User: How can a small helical binder grip a beta-sheet surface where greasy side chains lie among polar and charged ones? The target is archaeal translation initiation factor 1A.

Target sequence: MKRKQQHKPIKHNASAEQPQFLRLPKSNEVLGIVIQRLANKHFYVKCSDGKVRLCRMPGSFKFKKMWVRENSIVIVEIPPIQGNIKGEIVYSYNDVGKSKLEERKLLDFVNLL

Starting binder, 84 residues: SRAENVRGMRRFIRRIRSGQMERDDAIQFIALLAGDMAEVLDEAEAEAAAAGPGAESPEERRLEREMRRLIRRLRRIRRRLLAQ

Predicted complex (target, then binder):
Amino acid sequence: MKRKQQHKPIKHNASAEQPQFLRLPKSNEVLGIVIQRLANKHFYVKCSDGKVRLCRMPGSFKFKKMWVRENSIVIVEIPPIQGNIKGEIVYSYNDVGKSKLEERKLLDFVNLL
Amino acid sequence: SRAENVRGMRRFIRRIRSGQMERDDAIQFIALLAGDMAEVLDEAEAEAAAAGPGAESPEERRLEREMRRLIRRLRRIRRRLLAQ
Repeated sequence: MKRKQQHKPIKHNASAEQPQFLRLPKSNEVLGIVIQRLANKHFYVKCSDGKVRLCRMPGSFKFKKMWVRENSIVIVEIPPIQGNIKGEIVYSYNDVGKSKLEERKLLDFVNLL
Repeated sequence: SRAENVRGMRRFIRRIRSGQMERDDAIQFIALLAGDMAEVLDEAEAEAAAAGPGAESPEERRLEREMRRLIRRLRRIRRRLLAQ
């Protein structure tokens, strides 16, 4: 038996948060905001370099846990061919990451946030 | 799914028609979207051909026809924008 063992405690303590790595775009990547979902894996994305791209989420196992919806802030990898109009979503920020990007003035390209 | 693609294309057309997208952006993005949706349909046709007659439900066929209609509509919109 049978001592009570509880499920995981609900976290309420923001002061206990660990320092968090803030993923930033690499040299072949840009920030973007998802304007519209077009299909399960296709998205219309306004990017920080001023370009609008049709972006895909790859179906590979490394991206299966990524949650992307309208108004998500994402990192878009620019392909070597047609990179001005195509992109690939490789990362999606949570609320903490978005706040850190805003503190660094990296979200000024967004008109609807 | 085909239903999600239809809804996505309809929302995109509404955004263009409501003036919520710059003309030059609409011209570029229509070409990309129409091309990608045509690829989706080509993949679906290849799968149906491999699976044989009757592999697709009537609803799937209806949605494929609607997607083709929306692709044609997108391309017509792009042509009008280019003529301005």

Expert: It has to cover the greasy groups while leaving the polar ones with partners or water. The starting binder has no reliably predicted placement. All structures and outcomes here come from computation, and real binding may differ.

User: Does F12Q, in the binder's first helix, tend to improve or spoil binding?

Expert: It tends to spoil predicted binding. Glutamine replaces a greasy ring with a polar amide, but neither version docks convincingly, so contacts cannot explain the drop.

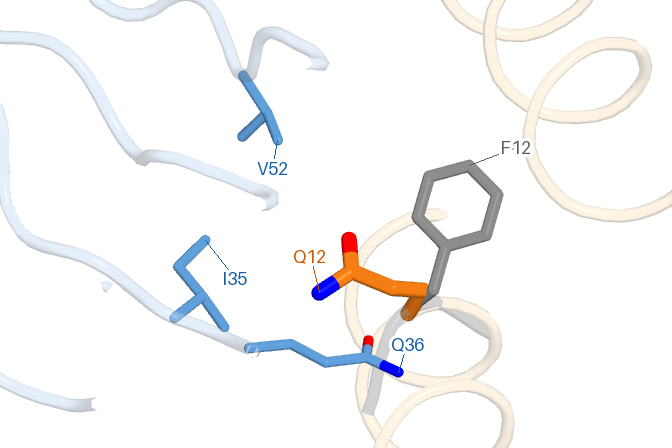
F12Q near target I35, Q36 and V52, with the old binder laid onto the new pose, the old side chain gray, the new orange and target residues blue. The close-ups each come from a single predicted structure, whose polar contacts are dashed; the text goes by what most predictions agree on, which may be fewer bonds.

User: Is the F12M/L33T mutant expected to keep, gain or lose binding?

Expert: It is likely to lose binding. Each helix gives up some hydrophobic bulk, though without a dependable pose neither edit can be singled out. The parent sequence stays.

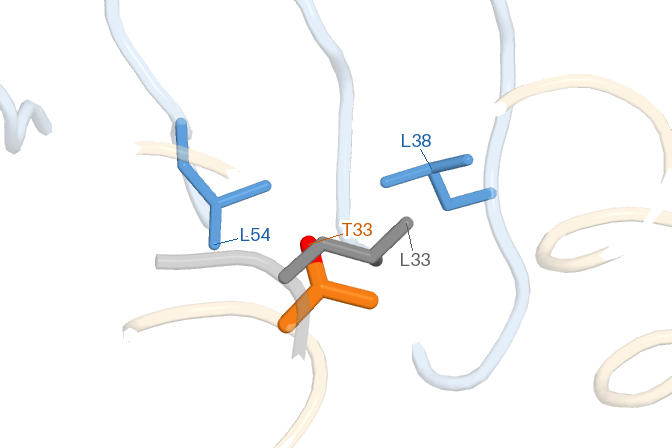
L33T with target L38 and L54.

User: What is the verdict on N5D/L33F: help, hindrance or neither?

Expert: A predicted help, and a defined pose appears. Binder D5, in the first helix, rests on target A39 and hydrogen-bonds to the backbone of N40. Binder F33, in the second, lies against target L38, A39 and H42. A broad ring and a short hydrogen-bond acceptor plausibly suit this strand and loop, though their shares are unknown. This becomes the parent sequence.

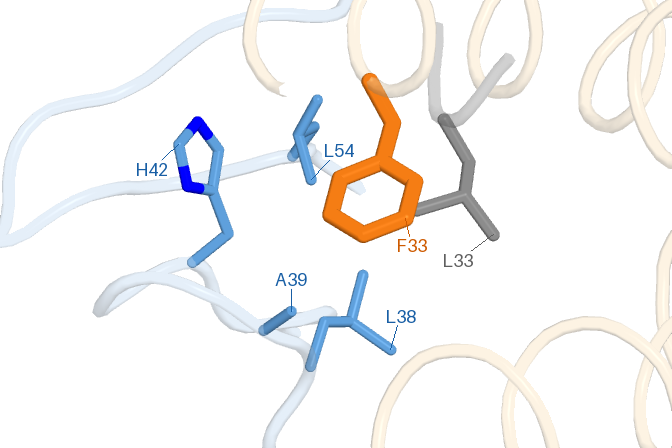
L33F with target L38, A39, H42 and L54.

User: What is the expected outcome of D5T/R15L/L32M?

Expert: Binding is likely much impaired, and the pose becomes uncertain. The edits disturb D5's hydrogen bond, R15's contacts with target Q36 and Y44, and L32's packing on target L54, I85 and K86. Any could be responsible.

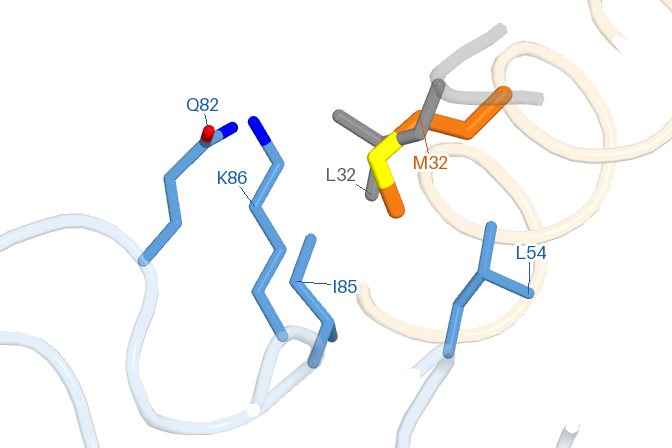
L32M with target L54, Q82, I85 and K86.

User: If the parent sequence acquires D5I/R11L/D36E, which way does binding move?

Expert: Sharply downward in the prediction, with no trustworthy pose left. Isoleucine cannot make D5's side-chain hydrogen bond, and leucine cannot keep R11's salt bridge to target E70. Glutamate lengthens binder D36, which pairs with target H42 and R56. These polar links may matter, but all change together.

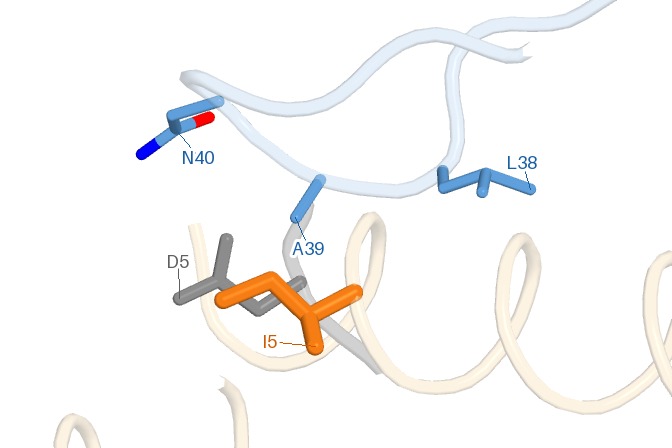
D5I with target L38, A39 and N40.

User: Is F29M predicted to improve on the parent sequence?

Expert: Yes, a large predicted improvement, and it is carried forward. In the second helix, methionine touches the same target residues as phenylalanine: Y44, V52, R53, L54 and I85. Its flexibility may let the helix settle better, since binder F33 now reaches target L54 and binder D25 reaches target I85, although binder L32 leaves I85.

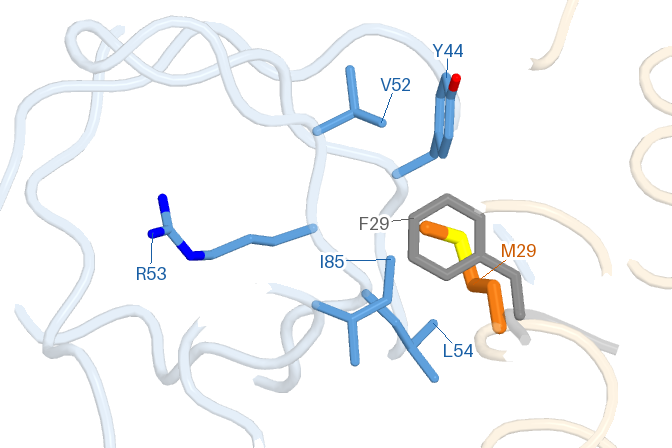
F29M with target Y44, V52, R53, L54 and I85.

User: Does G8D/Q28A/V40E tend to improve or spoil binding?

Expert: It tends to spoil predicted binding badly. Where binder G8 only grazes the target, D8 gains a salt bridge to target R37 and packs on L38. However, A28 and E40 mostly lose their predecessors' contacts with target I85 and N40, and binder F33 leaves target L54. The new charge pair apparently cannot offset the combined disturbance.

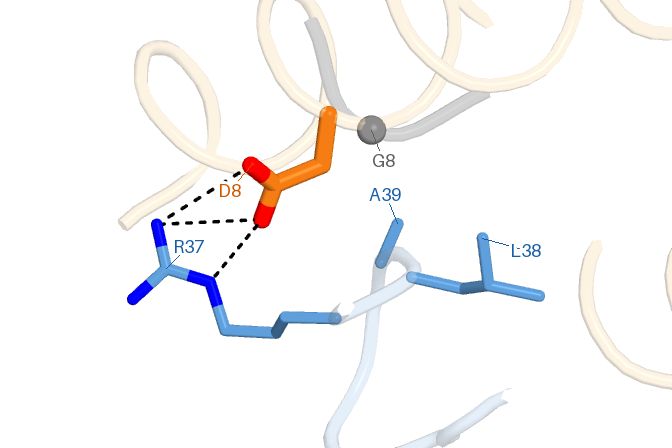
G8D with target R37, L38 and A39.

User: Should G8F alone keep, gain or lose binding?

Expert: It is likely to lose a great deal, along with any clear pose. Binder G8 faces target Q36, R37 and L38, and I infer that the helix passes too close to this strand to fit a ring.

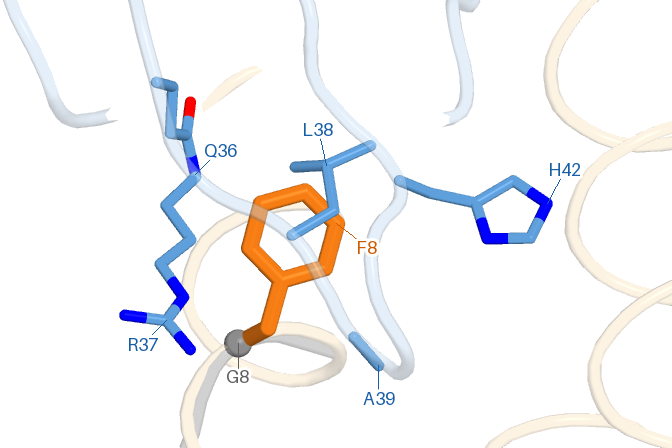
G8F laid onto the earlier design's pose, with target Q36, R37, L38, A39 and H42.

User: Is G8F/M29L a help, a hindrance or neither?

Expert: A major predicted hindrance, again without a settled pose. G8F does that alone, so this mutant says little about leucine at binder position 29.

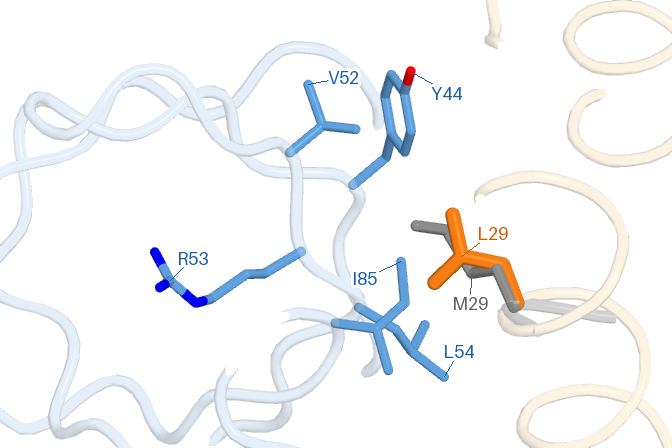
M29L laid onto the earlier design's pose, with target Y44, V52, R53, L54 and I85.

User: How is S18A/M29L/L32A expected to compare?

Expert: Binding is likely improved, making this the parent sequence. Binder L29 keeps target Y44, V52, R53 and L54 but releases I85. A32 only brushes target K86, where L32 packs, and position 18 makes no lasting contact either way. Binder D36 gains a salt bridge to target K86, G8 a backbone hydrogen bond to target Q36, and M9 contact with target A39. Less bulk may allow closer seating, but no edit is isolated.

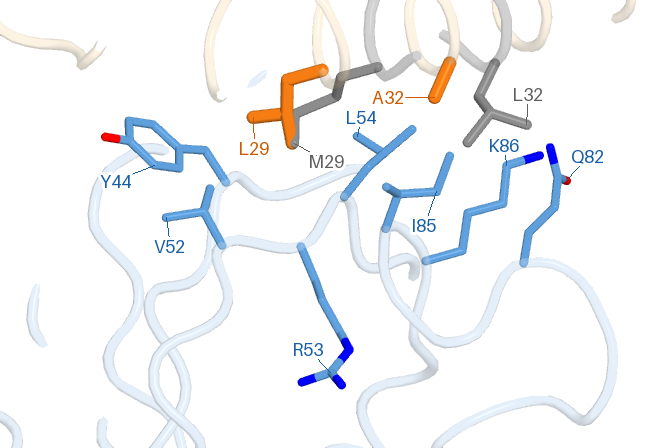
M29L/L32A with target Y44, V52, R53, L54, Q82, I85 and K86.

User: Which way would R15E move binding?

Expert: Downward, the prediction suggests. Binder R15, in the first helix, hydrogen-bonds to target Q36 and lies on Y44, whereas the shorter, acidic glutamate scarcely reaches Q36. The G8 hydrogen bond and a salt bridge from binder D5 to target R37 also go, suggesting that arginine steadies this helix.

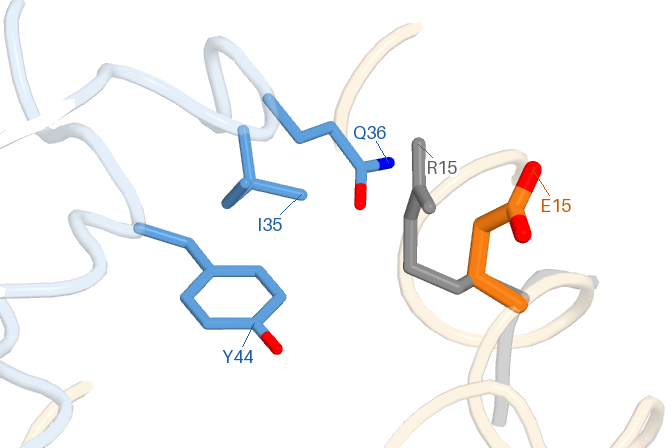
R15E with target I35, Q36 and Y44.

User: Is M21H, in the binder's connecting loop, an improvement?

Expert: No, a large predicted step backward. Histidine keeps methionine's packing on target Y44 and adds a hydrogen bond to it and contact with V52. Yet binder D5 loses its salt bridge, G8 its hydrogen bond and M9 its packing. The rigid ring may displace the first helix.

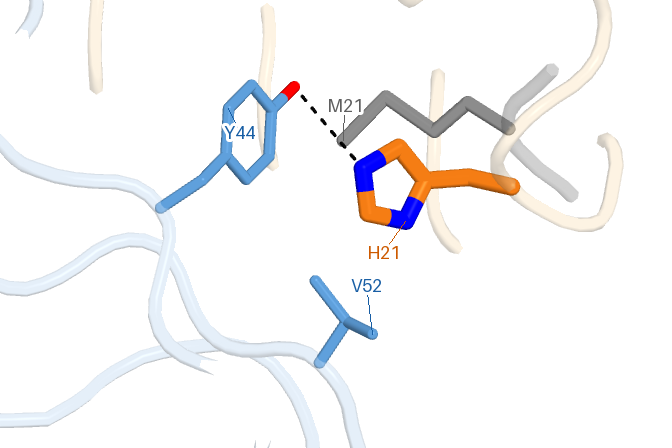
M21H with target Y44 and V52, the old binder laid onto the new pose.

User: Does R15Y tend to improve or spoil binding?

Expert: It tends to spoil predicted binding severely. Tyrosine rests on target Q36 without arginine's hydrogen bond or its contact with target Y44, and the same D5, G8 and M9 links vanish. A ring seems a poor substitute for a long, flexible donor.

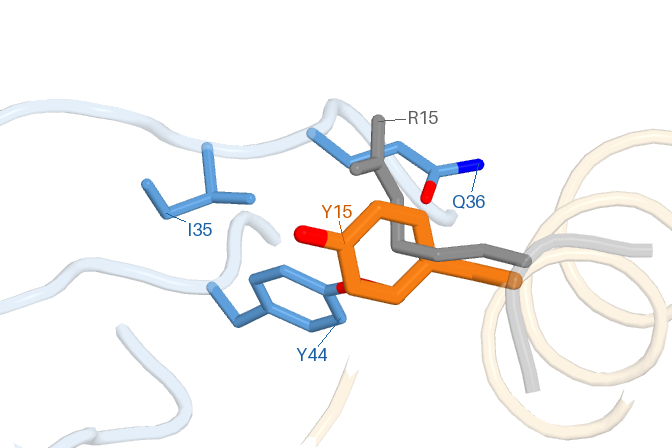
R15Y with target I35, Q36 and Y44.

User: Should M9E/V40P keep, gain or lose binding?

Expert: A heavy loss is likely. Binder E9 still touches target A39, but puts a charge against a methyl group. P40 largely gives up valine's contact with target N40, and binder M37 leaves target H42. Proline may distort the second helix, though either edit could be costly.

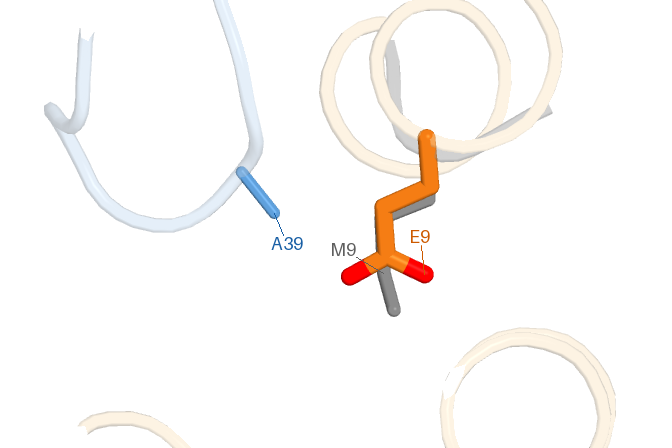
M9E with target A39.

User: What is the verdict on R15A/A32I?

Expert: A strong predicted hindrance. Binder I32 packs on target L54, I85 and K86, more than alanine manages, but A15 loses hold of the target, and the D5 salt bridge and G8 hydrogen bond disappear. Losing arginine could explain this, leaving isoleucine's own effect unclear.

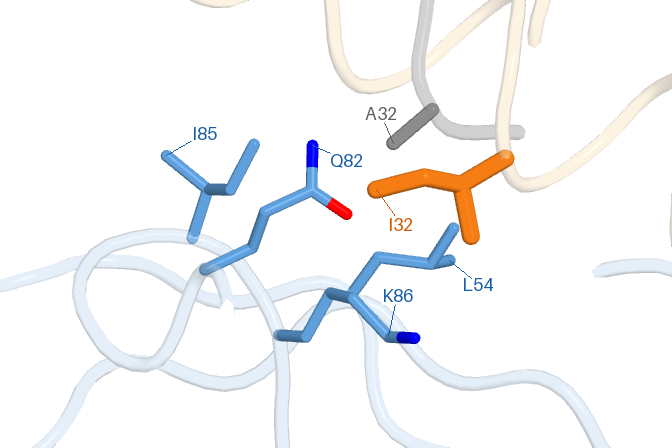
A32I with target L54, Q82, I85 and K86.

User: What outcome is expected for Q28A/F33V?

Expert: Binding is likely far weaker. Binder A28 still touches target I85, but V33 keeps only target L54, abandoning L38, A39 and H42. Valine is probably too small to span this patch, although Q28A may contribute.

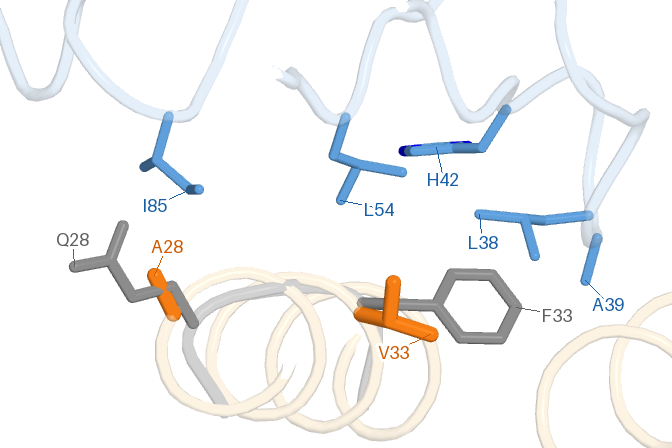
Q28A/F33V with target L38, A39, H42, L54 and I85.

User: Where would R15M/A32V/F33Y take binding?

Expert: Steeply downward in the prediction. Binder M15 touches target Q36 and Y44 without the hydrogen bond, while V32 packs more fully on target L54 and K86. Y33 hydrogen-bonds to the backbone of target A39 but loses H42. The D5, G8 and M9 links fail, as with R15Y, so losing arginine may be enough.

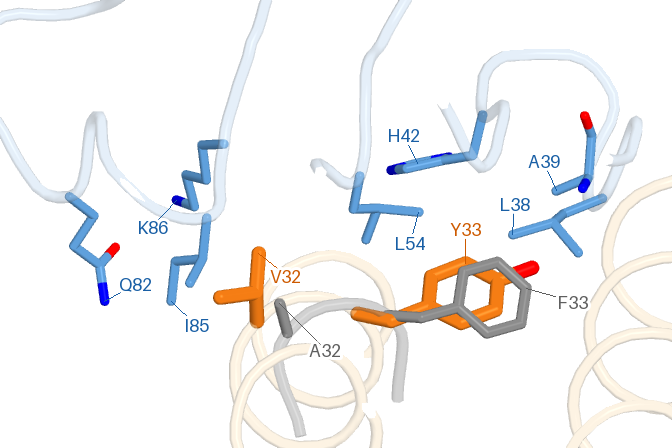
A32V/F33Y with target L38, A39, H42, L54, Q82, I85 and K86.

User: Which design is best overall, and what does this target want?

Expert: The best carries N5D/S18A/F29L/L32A/L33F, with a confidently modelled interface and far better predicted binding than the start.

Final binder: SRAEDVRGMRRFIRRIRAGQMERDDAIQLIAAFAGDMAEVLDEAEAEAAAAGPGAESPEERRLEREMRRLIRRLRRIRRRLLAQ

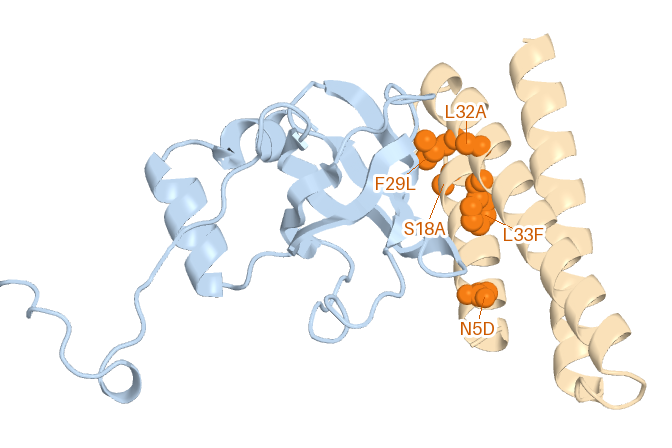
The final complex, with the target pale blue, the binder pale orange and side chains that differ from the start as orange spheres.

The predictions favor a hydrophobic center: binder F33 across target L38, A39, H42 and L54, and leucine or methionine at 29 over target Y44, V52 and L54. Binder M9, F12 and M21 extend it onto target A39, L38 and Y44, respectively.

Around it they favor matched polar groups: binder D5 for target R37 and the N40 backbone, R11 for target E70, R15 for target Q36, and D36 for target H42 and K86. They favor glycine at 8, and alanine at 32 in the combination tried.

They disfavor bulk at 8, replacing R15, histidine at 21 and, less certainly, shrinking F33 or putting proline at 40. An added local contact tends not to pay when the first helix loses its links to target Q36 and R37.